The target is Immunity protein 26 from Listeria. The site considered here is made largely of loops, with adjoining strands and helices, and mixes hydrophobic, polar and charged residues.

Target sequence: MNIDKSKANIDLKKVFKVGSVFQIYLSDINKFAYGFVIKEDGPFNLIAYLNSFTSEALDKEKIHEYINLKKVCMVADSGLTGVLNGEWEKISEVNDRIFSEEEIGQLEYVHARNGGLLRPNEWTYKKIIGDPMSGVMDGETISLKEAKQINNPCGSPGQGWIEGFLTYIAEGKTVVDYLTRII

The binder is a 126-residue nanobody that starts as: EVQLVESGGGLVQPGGSLRLSCAASGRTSSINVMAWFRQAPGQEREFVAGIQLYDGRTLYADSVRGRFTNSRDNSKNTLYLQMNSLRAEDTAVYYCAAHDGSFYGGEIFAYFMEYWGQGTLVTVSS

A model of the two together, with the target as the first chain:
């Protein structure tokens, strides 16, 4: 299986720099959404996604205002495919560190697991703190009500999952609603 | 749209071998992680083996490590799962799945998969 290498000529360090801002077009609902890098390097690229969904692209000043206010609906470890295929466009860069190392270390992530055929209506929800890629078996078991307050998924979703979830949030749904839509 | 088609399932005795195939077609630029999951009656779907196509990294569930191996042929759109030393506990429907994100650490999550095959049945029985 080959990735289209002509699009991979982008210098990833310049694209995935803390403060890089990306515009995302959600074609299913004809709305613009935005994300920005809060942590780079190593095995994770944490991107925070703005809680803003508009029919017209926002100007940079409004986008930066929302970033400074931390008007965020999701933080996720996010793949590069949307940038590499040109569908996610880098549009600006903020110079300030918006999330401190301490704040990143306190971010909460949610995992959901179904009980299978023996318990098909039972779900177990876990909260993980600080690292979306840590072992989910060590996470704190939480109630459904608590789980619905956390919109940061464990793991490293790809472009399609992220765009689908942003569409869900634009419609007022939660990460848990999206995670459980398949299983 | 991406389509994933599994093949190669069947009936095999304990200790035997099978090779499963997953052929990907359509918009394959939307694939970076491919994985095998399996589901036995009364159990949740569980991860078996996966590969990150960008760099070739592989991951195996502990229950299959050393017995199952991913491989690729010169065809860039087909992934194989060689299953050796099969046990009754390996009986399940095996699914190929894919998404365009990445993985790190010890898990590939089913709920991130964007595309799923129809499944192929493996039965390990005397």
């Amino acid at each position: 299986m080959n990735i289209d290498k002509s699009k991979a000529n982008i210098d990833l360090k310049k694209v995935f720099k803390v403060g890089s801002v990306f515009q995302i077009y959600l074609s299913d609902i004809n709305k613009f959404a935005y994300g920005f890098v809060i942590k780079e390097d190593g095995p994770f690229n944490l991107i925070a996604y703005l809680n803003s969904f508009t029919s017209e692209a926002l100007d940079k000043e409004k986008i930066h205002e929302y970033i400074n206010l931390k008007k965020v609906c999701m933080v996720a470890d996010s793949g590069l495919t949307g940038v590499l295929n040109g569908e996610w466009e880098k549009i600006s860069e903020v110079n300030d560190r918006i999330f401190s190392e301490e704040e990143i270390g306190q971010l909460e992530y949610v995992h959901a697991r179904n009980g299978g055929l023996l318990r098909p209506n039972e779900w177990t929800y876990k909260k993980i703190i600080g690292d979306p890629m840590s072992g989910v078996m060590d996470g704190e078991t939480i109630s459904l009500k608590e789980a619905k307050q956390i919109n940061n998924p464990c793991g490293s979703p790809g472009q399609g999952w992220i765009e689908g979830f942003l569409t869900y949030i634009a419609e007022g749904k939660t990460v848990v609603d999206y995670l459980t839509r398949i299983i | 749209e991406v389509q994933l088609v599994e093949s190669g399932g069947g009936l095999v005795q304990p200790g035997g071998s099978l090779r499963l195939s997953c052929a990907a077609s359509g918009r394959t630029s939307s694939i970076n992680v491919m994985a095998w999951f399996r589901q036995a009656p009364g159990q949740e779907r569980e991860f078996v083996a996966g590969i990150q196509l960008y760099d070739g990294r592989t991951l195996y569930a502990d229950s299959v490590r050393g017995r199952f191996t991913n491989s690729r042929d010169n065809s860039k759109n087909t992934l194989y799962l060689q299953m050796n030393s099969l046990r009754a506990e390996d009986t399940a429907v095996y699914y190929c799945a894919a998404h365009d994100g990445s993985f790190y650490g010890g898990e590939i999550f089913a709920y991130f998969m964007e595309y799923w095959g129809q499944g192929t049945l493996v039965t390990v029985s005397s």

Numbering runs sequentially along each chain and follows no antibody scheme. All structures and binding outcomes here are computed predictions, not laboratory measurements.

Problem 1. The starting nanobody has no reliable modelled placement on the target, so its contacts are unknown. What happens when its CDR3 loop changes glycine 101 to leucine, tyrosine 111 to phenylalanine and phenylalanine 112 to valine?

Solution. The variant is predicted to bind worse and is dropped. Its placement is also uncertain, so contacts cannot explain the result.

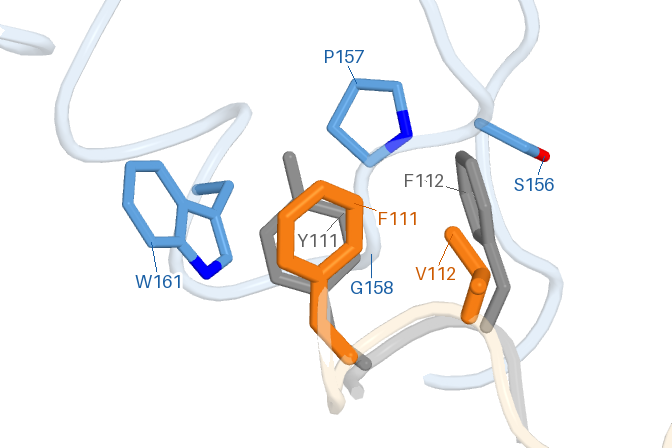
Tyrosine 111 to phenylalanine and phenylalanine 112 to valine near target Pro157 and Trp161, with the old binder overlaid on the new pose, old side chains gray, new ones orange and target residues blue. Throughout, dashed lines are the polar contacts of just the one model drawn; the text follows the consensus of the predictions, so the two can differ.

Problem 2. Back on the starting design, what does glycine 101 to aspartate do alone?

Solution. It is predicted to weaken binding, again without a dependable pose. Both variants replacing Gly101 fare worse, so CDR3 may need glycine's flexibility or small size here.

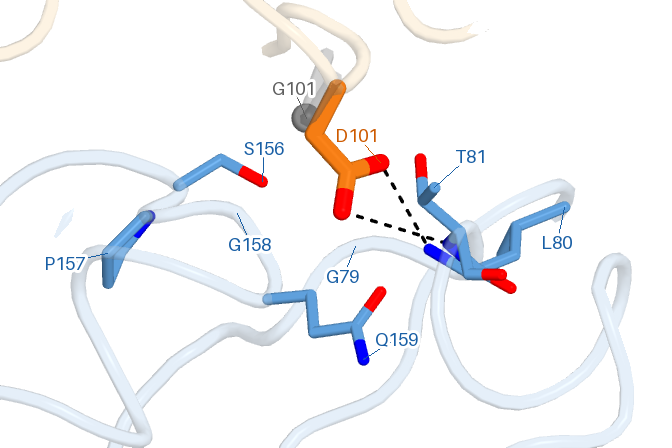
Glycine 101 to aspartate near target Thr81, Ser156 and Gln159.

Problem 3. How does the start respond to serine 29 to glycine in CDR1, with glutamate 107 to alanine and tyrosine 111 to arginine in CDR3?

Solution. It becomes a poorer predicted binder. CDR3 grows more positive, but with no trustworthy pose the loss cannot be traced to charge.

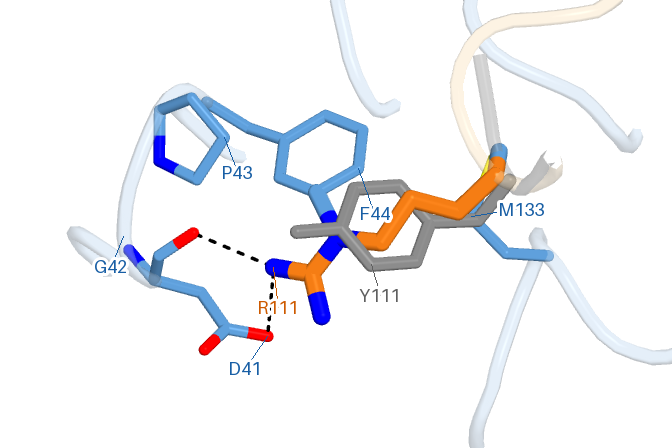
Tyrosine 111 to arginine near target Asp41, Phe44 and Met133, with the old binder overlaid on the new pose.

Problem 4. What follows from changing serine 102, phenylalanine 109 and phenylalanine 112 each to tyrosine in the starting CDR3?

Solution. This design is predicted to bind worse. It adds a ring at one position and hydroxyls at the others, but its placement is unresolved and the cause unknown.

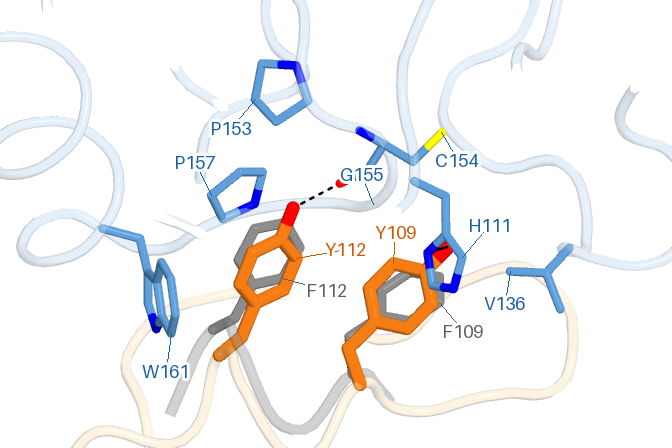
Phenylalanines 109 and 112 to tyrosine near target His111, Pro157 and Trp161.

Problem 5. How does the start fare with serine 29 to asparagine in CDR1, plus phenylalanine 109 to asparagine and methionine 113 to tryptophan in CDR3?

Solution. Together they are predicted to weaken binding. No reliable interface emerges to show which substitution matters.

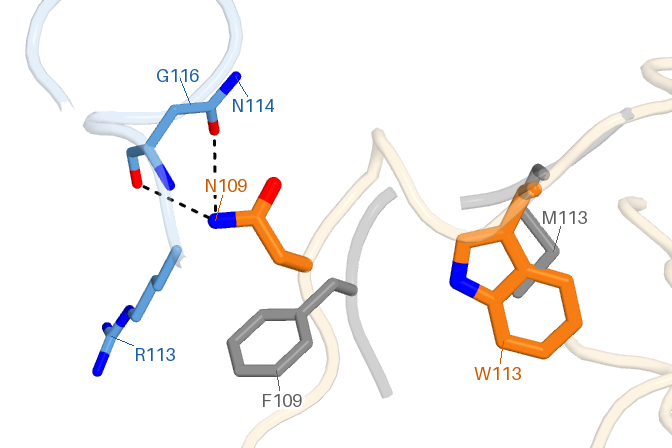
Phenylalanine 109 to asparagine and methionine 113 to tryptophan near target Arg113 and Asn114, with the old binder overlaid on the new pose.

Problem 6. What if the only substitution is serine 102 to isoleucine in CDR3?

Solution. The result is a poorer predicted binder, still without a settled pose. Losing the hydroxyl or adding a branch beside the backbone might disfavor the loop's shape.

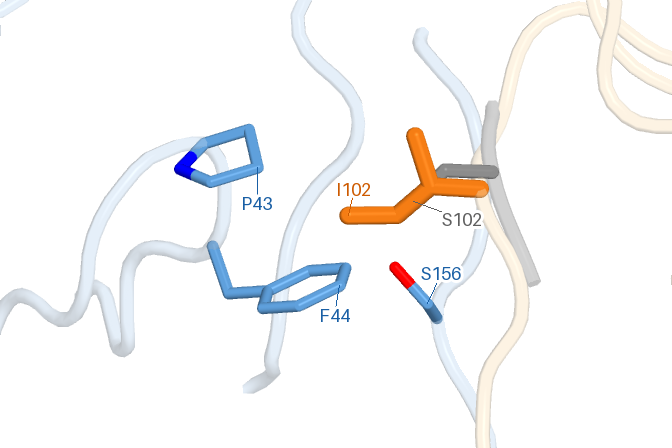
Serine 102 to isoleucine near target Pro43, Phe44 and Ser156.

Problem 7. What comes of serine 29 to asparagine in CDR1, with phenylalanine 112 to tryptophan and methionine 113 to tyrosine in CDR3?

Solution. The variant is predicted to bind worse, with no dependable contacts to explain why. The start remains the best design so far.

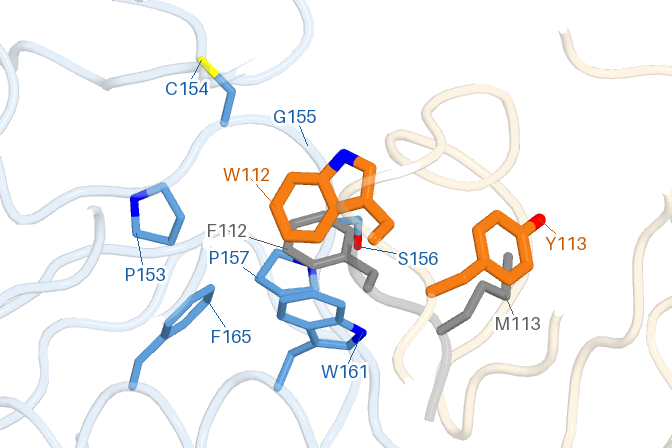
Phenylalanine 112 to tryptophan and methionine 113 to tyrosine near target Pro157, Trp161 and Phe165.

Problem 8. How does tyrosine 104 to arginine, in CDR3, affect the starting design?

Solution. It is predicted to strengthen binding and is carried forward. The nanobody now has a well-defined pose, in which Arg104 forms a salt bridge with target Asp77 and lies against target Phe44 and Met133. Arginine probably suits this patch because its charged tip pairs with the acid while its long stem meets the hydrophobic neighbors.

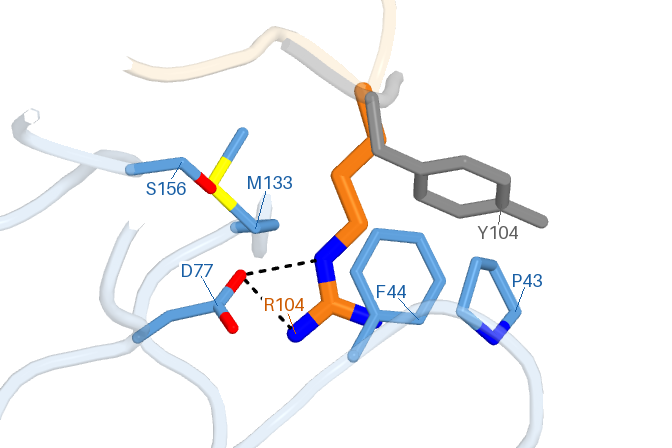
Tyrosine 104 to arginine near target Phe44, Asp77 and Met133.

Problem 9. In the best design so far, Tyr54 of CDR2 makes no consistent contact. In CDR3, Asp100 touches target Gly158 and hydrogen-bonds with Thr81 and Gln159, while Phe112 covers target Pro153 through Pro157 and Trp161. What do tyrosine 54 to phenylalanine, aspartate 100 to glycine and phenylalanine 112 to leucine do?

Solution. The design is predicted to bind far better, and all three are kept. Phe54 remains unengaged, Gly100 only grazes the target, and Leu112 retains target Gly155 through Pro157 and Trp161. Binder Glu107 gains a hydrogen bond to the backbone of target Val136, binder Glu114 moves its bond from the backbone of target Trp161 to Gly160, and binder Tyr111 loses one to target His111. Smaller side chains may let CDR3 settle more comfortably, though no single substitution can be credited.

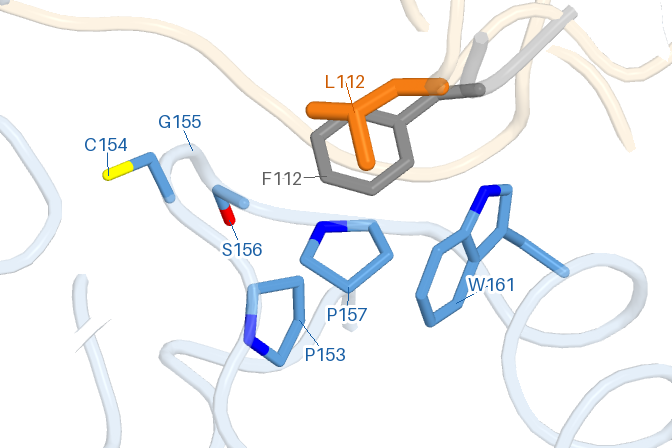
Phenylalanine 112 to leucine near target Gly155, Pro157 and Trp161.

Problem 10. In CDR3, Ser102 touches target Phe44 and hydrogen-bonds with Ser156, while Arg104 pairs with target Asp41 and Asp77. Binder Tyr111 rests on target His111 and Leu179 and hydrogen-bonds with Cys154 and Trp161. What about serine 102 to phenylalanine, arginine 104 to tyrosine and tyrosine 111 to glutamate?

Solution. This is a far poorer predicted binder and is discarded. Its pose can no longer be trusted. Losing arginine's salt bridges probably contributes, in line with step 8, but the other substitutions may also cost something.

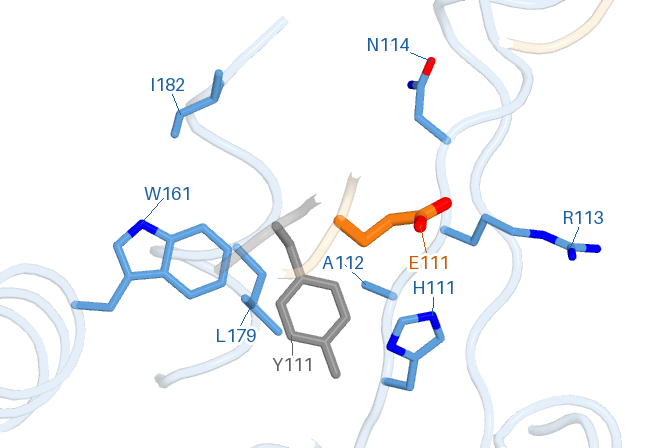
Tyrosine 111 to glutamate near target His111, Trp161 and Leu179.

Problem 11. Leu53 in CDR2 touches target Met1. In CDR3, Phe109 contacts target His111, Val136, Cys154 and Gly155, while Glu114 lies against target Gly160 and Trp161. How do leucine 53 to isoleucine, phenylalanine 109 to tyrosine and glutamate 114 to aspartate fare?

Solution. They are predicted to weaken binding greatly and are not kept. Ile53 loses steady contact, Tyr109 keeps the same partners, and Asp114 bonds to the backbone of target Trp161 instead of Gly160. Binder Glu107 also loses its bond to target Val136. Small disruptions from conservative substitutions may be adding up.

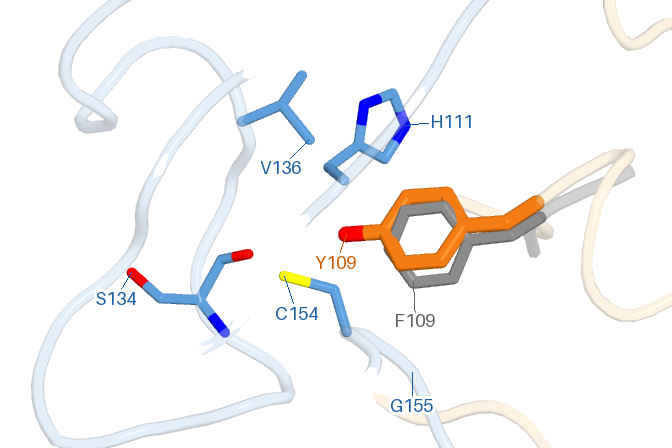
Phenylalanine 109 to tyrosine near target His111, Val136 and Cys154.

Problem 12. Ser30 in CDR1 just brushes target Thr81. What is the effect of serine 30 to threonine?

Solution. The variant is predicted to bind far worse and is set aside. Thr30 touches target Gln159 and bonds through its backbone to target Thr81, but the nanobody shifts. New contacts appear, including a salt bridge from binder Arg27 to target Glu163, while CDR3 loses hydrogen bonds to target Ser156 and Val136, and its Phe109 leaves target His111. The extra methyl group seems to favor CDR1 contacts at CDR3's expense.

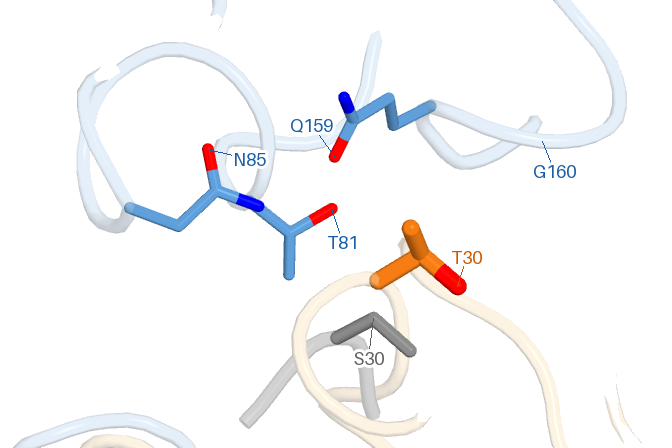
Serine 30 to threonine near target Thr81, Asn85 and Gln159.

Problem 13. Glu114 in CDR3 touches target Gly160 and Trp161 and hydrogen-bonds to the former's backbone. What does glutamate 114 to aspartate do alone?

Solution. It gives a poorer predicted binder, so glutamate stays. Asp114 keeps both neighbors but bonds to the backbone of target Trp161, perhaps a less favorable geometry for the shorter side chain. The loss is smaller than in step 11, suggesting that the other substitutions there added to the damage.

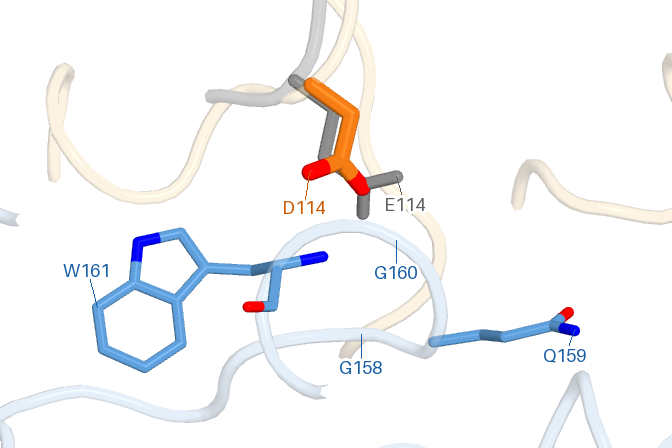
Glutamate 114 to aspartate near target Gly160 and Trp161.

Problem 14. Ser29 and Ser30 in CDR1 only skim target Thr81, while Ser102 in CDR3 touches target Phe44 and hydrogen-bonds with Ser156. What follows from serine 29 to phenylalanine, serine 30 to threonine and serine 102 to tyrosine?

Solution. The combination is predicted to bind better and becomes the best design so far. Phe29 and Thr30 both meet target Asn85. Tyr102 lies against target Phe44, Ser78 and Ser156, giving up serine's side-chain bond but keeping the backbone pairing with Ser156. Broader packing may outweigh the losses, which include binder Phe109's contact with target Val136 and binder Glu114's bond to target Gly160. Context appears to matter, since Thr30 alone and Tyr102 within step 4 both belong to poorer predicted binders.

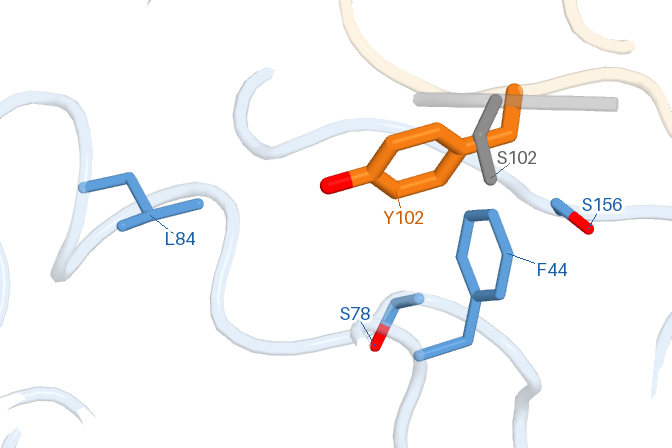
Serine 102 to tyrosine near target Phe44, Ser78 and Ser156.

Problem 15. Tyr111 in CDR3 contacts target His111, Ala112 and Leu179, hydrogen-bonds to the backbone of target Cys154, and bonds through its own backbone to target Trp161. How does tyrosine 111 to leucine fare?

Solution. It is predicted to weaken binding, so tyrosine stays. Leu111 retains target Ala112, Leu179 and Trp161 but loses His111 and the Cys154 bond. Elsewhere, binder Phe29 gains target Glu87 and binder Trp116 leaves target Ile183. The position probably benefits from both ring and hydroxyl, a pairing that no replacement tried here offers.

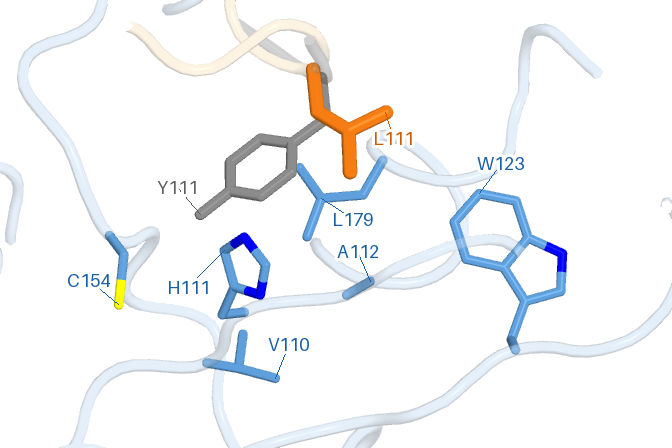
Tyrosine 111 to leucine near target His111, Cys154 and Leu179.

The best design overall comes from step 14, retains the substitutions of steps 8 and 9, and is predicted to bind far better than the start: EVQLVESGGGLVQPGGSLRLSCAASGRTFTINVMAWFRQAPGQEREFVAGIQLFDGRTLYADSVRGRFTNSRDNSKNTLYLQMNSLRAEDTAVYYCAAHGGYFRGGEIFAYLMEYWGQGTLVTVSS

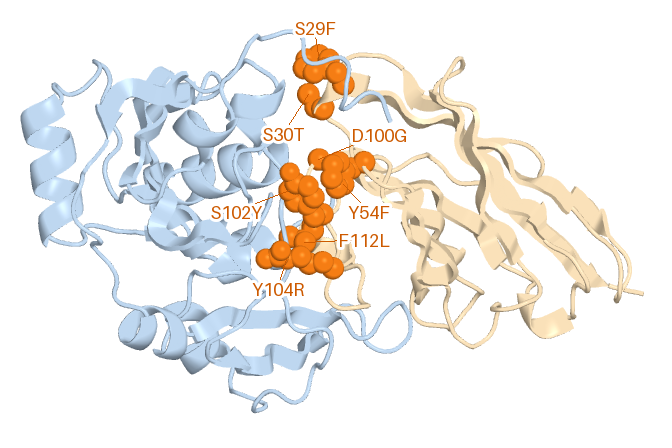
The final complex, with the target pale blue, the binder pale orange and side chains that differ from the start as orange spheres.

The predictions favor an interface carried by CDR3. Binder position 104 suits a long, positive side chain that reaches target Asp41 and Asp77 beside Phe44 and Met133. Position 111 favors tyrosine, for packing and a hydrogen bond to the target backbone, and position 114 prefers glutamate to aspartate. Binder Tyr102, Phe109 and Leu112 lay aromatic and aliphatic surfaces along the target loop from Cys154 to Pro157. Around this core, binder Phe29 and Thr30 meet target Asn85, binder Arg27 pairs with target Glu87, and framework residues Gln39, Glu44 and Trp116 add packing. The substitutions at 29, 30, 54, 100, 102 and 112 are supported only in combination.

The predictions argue against removing the binder's Arg104 or Tyr111, shortening Glu114, introducing Thr30 alone and, less certainly, replacing Gly101. They favor new contacts that leave CDR3 seated.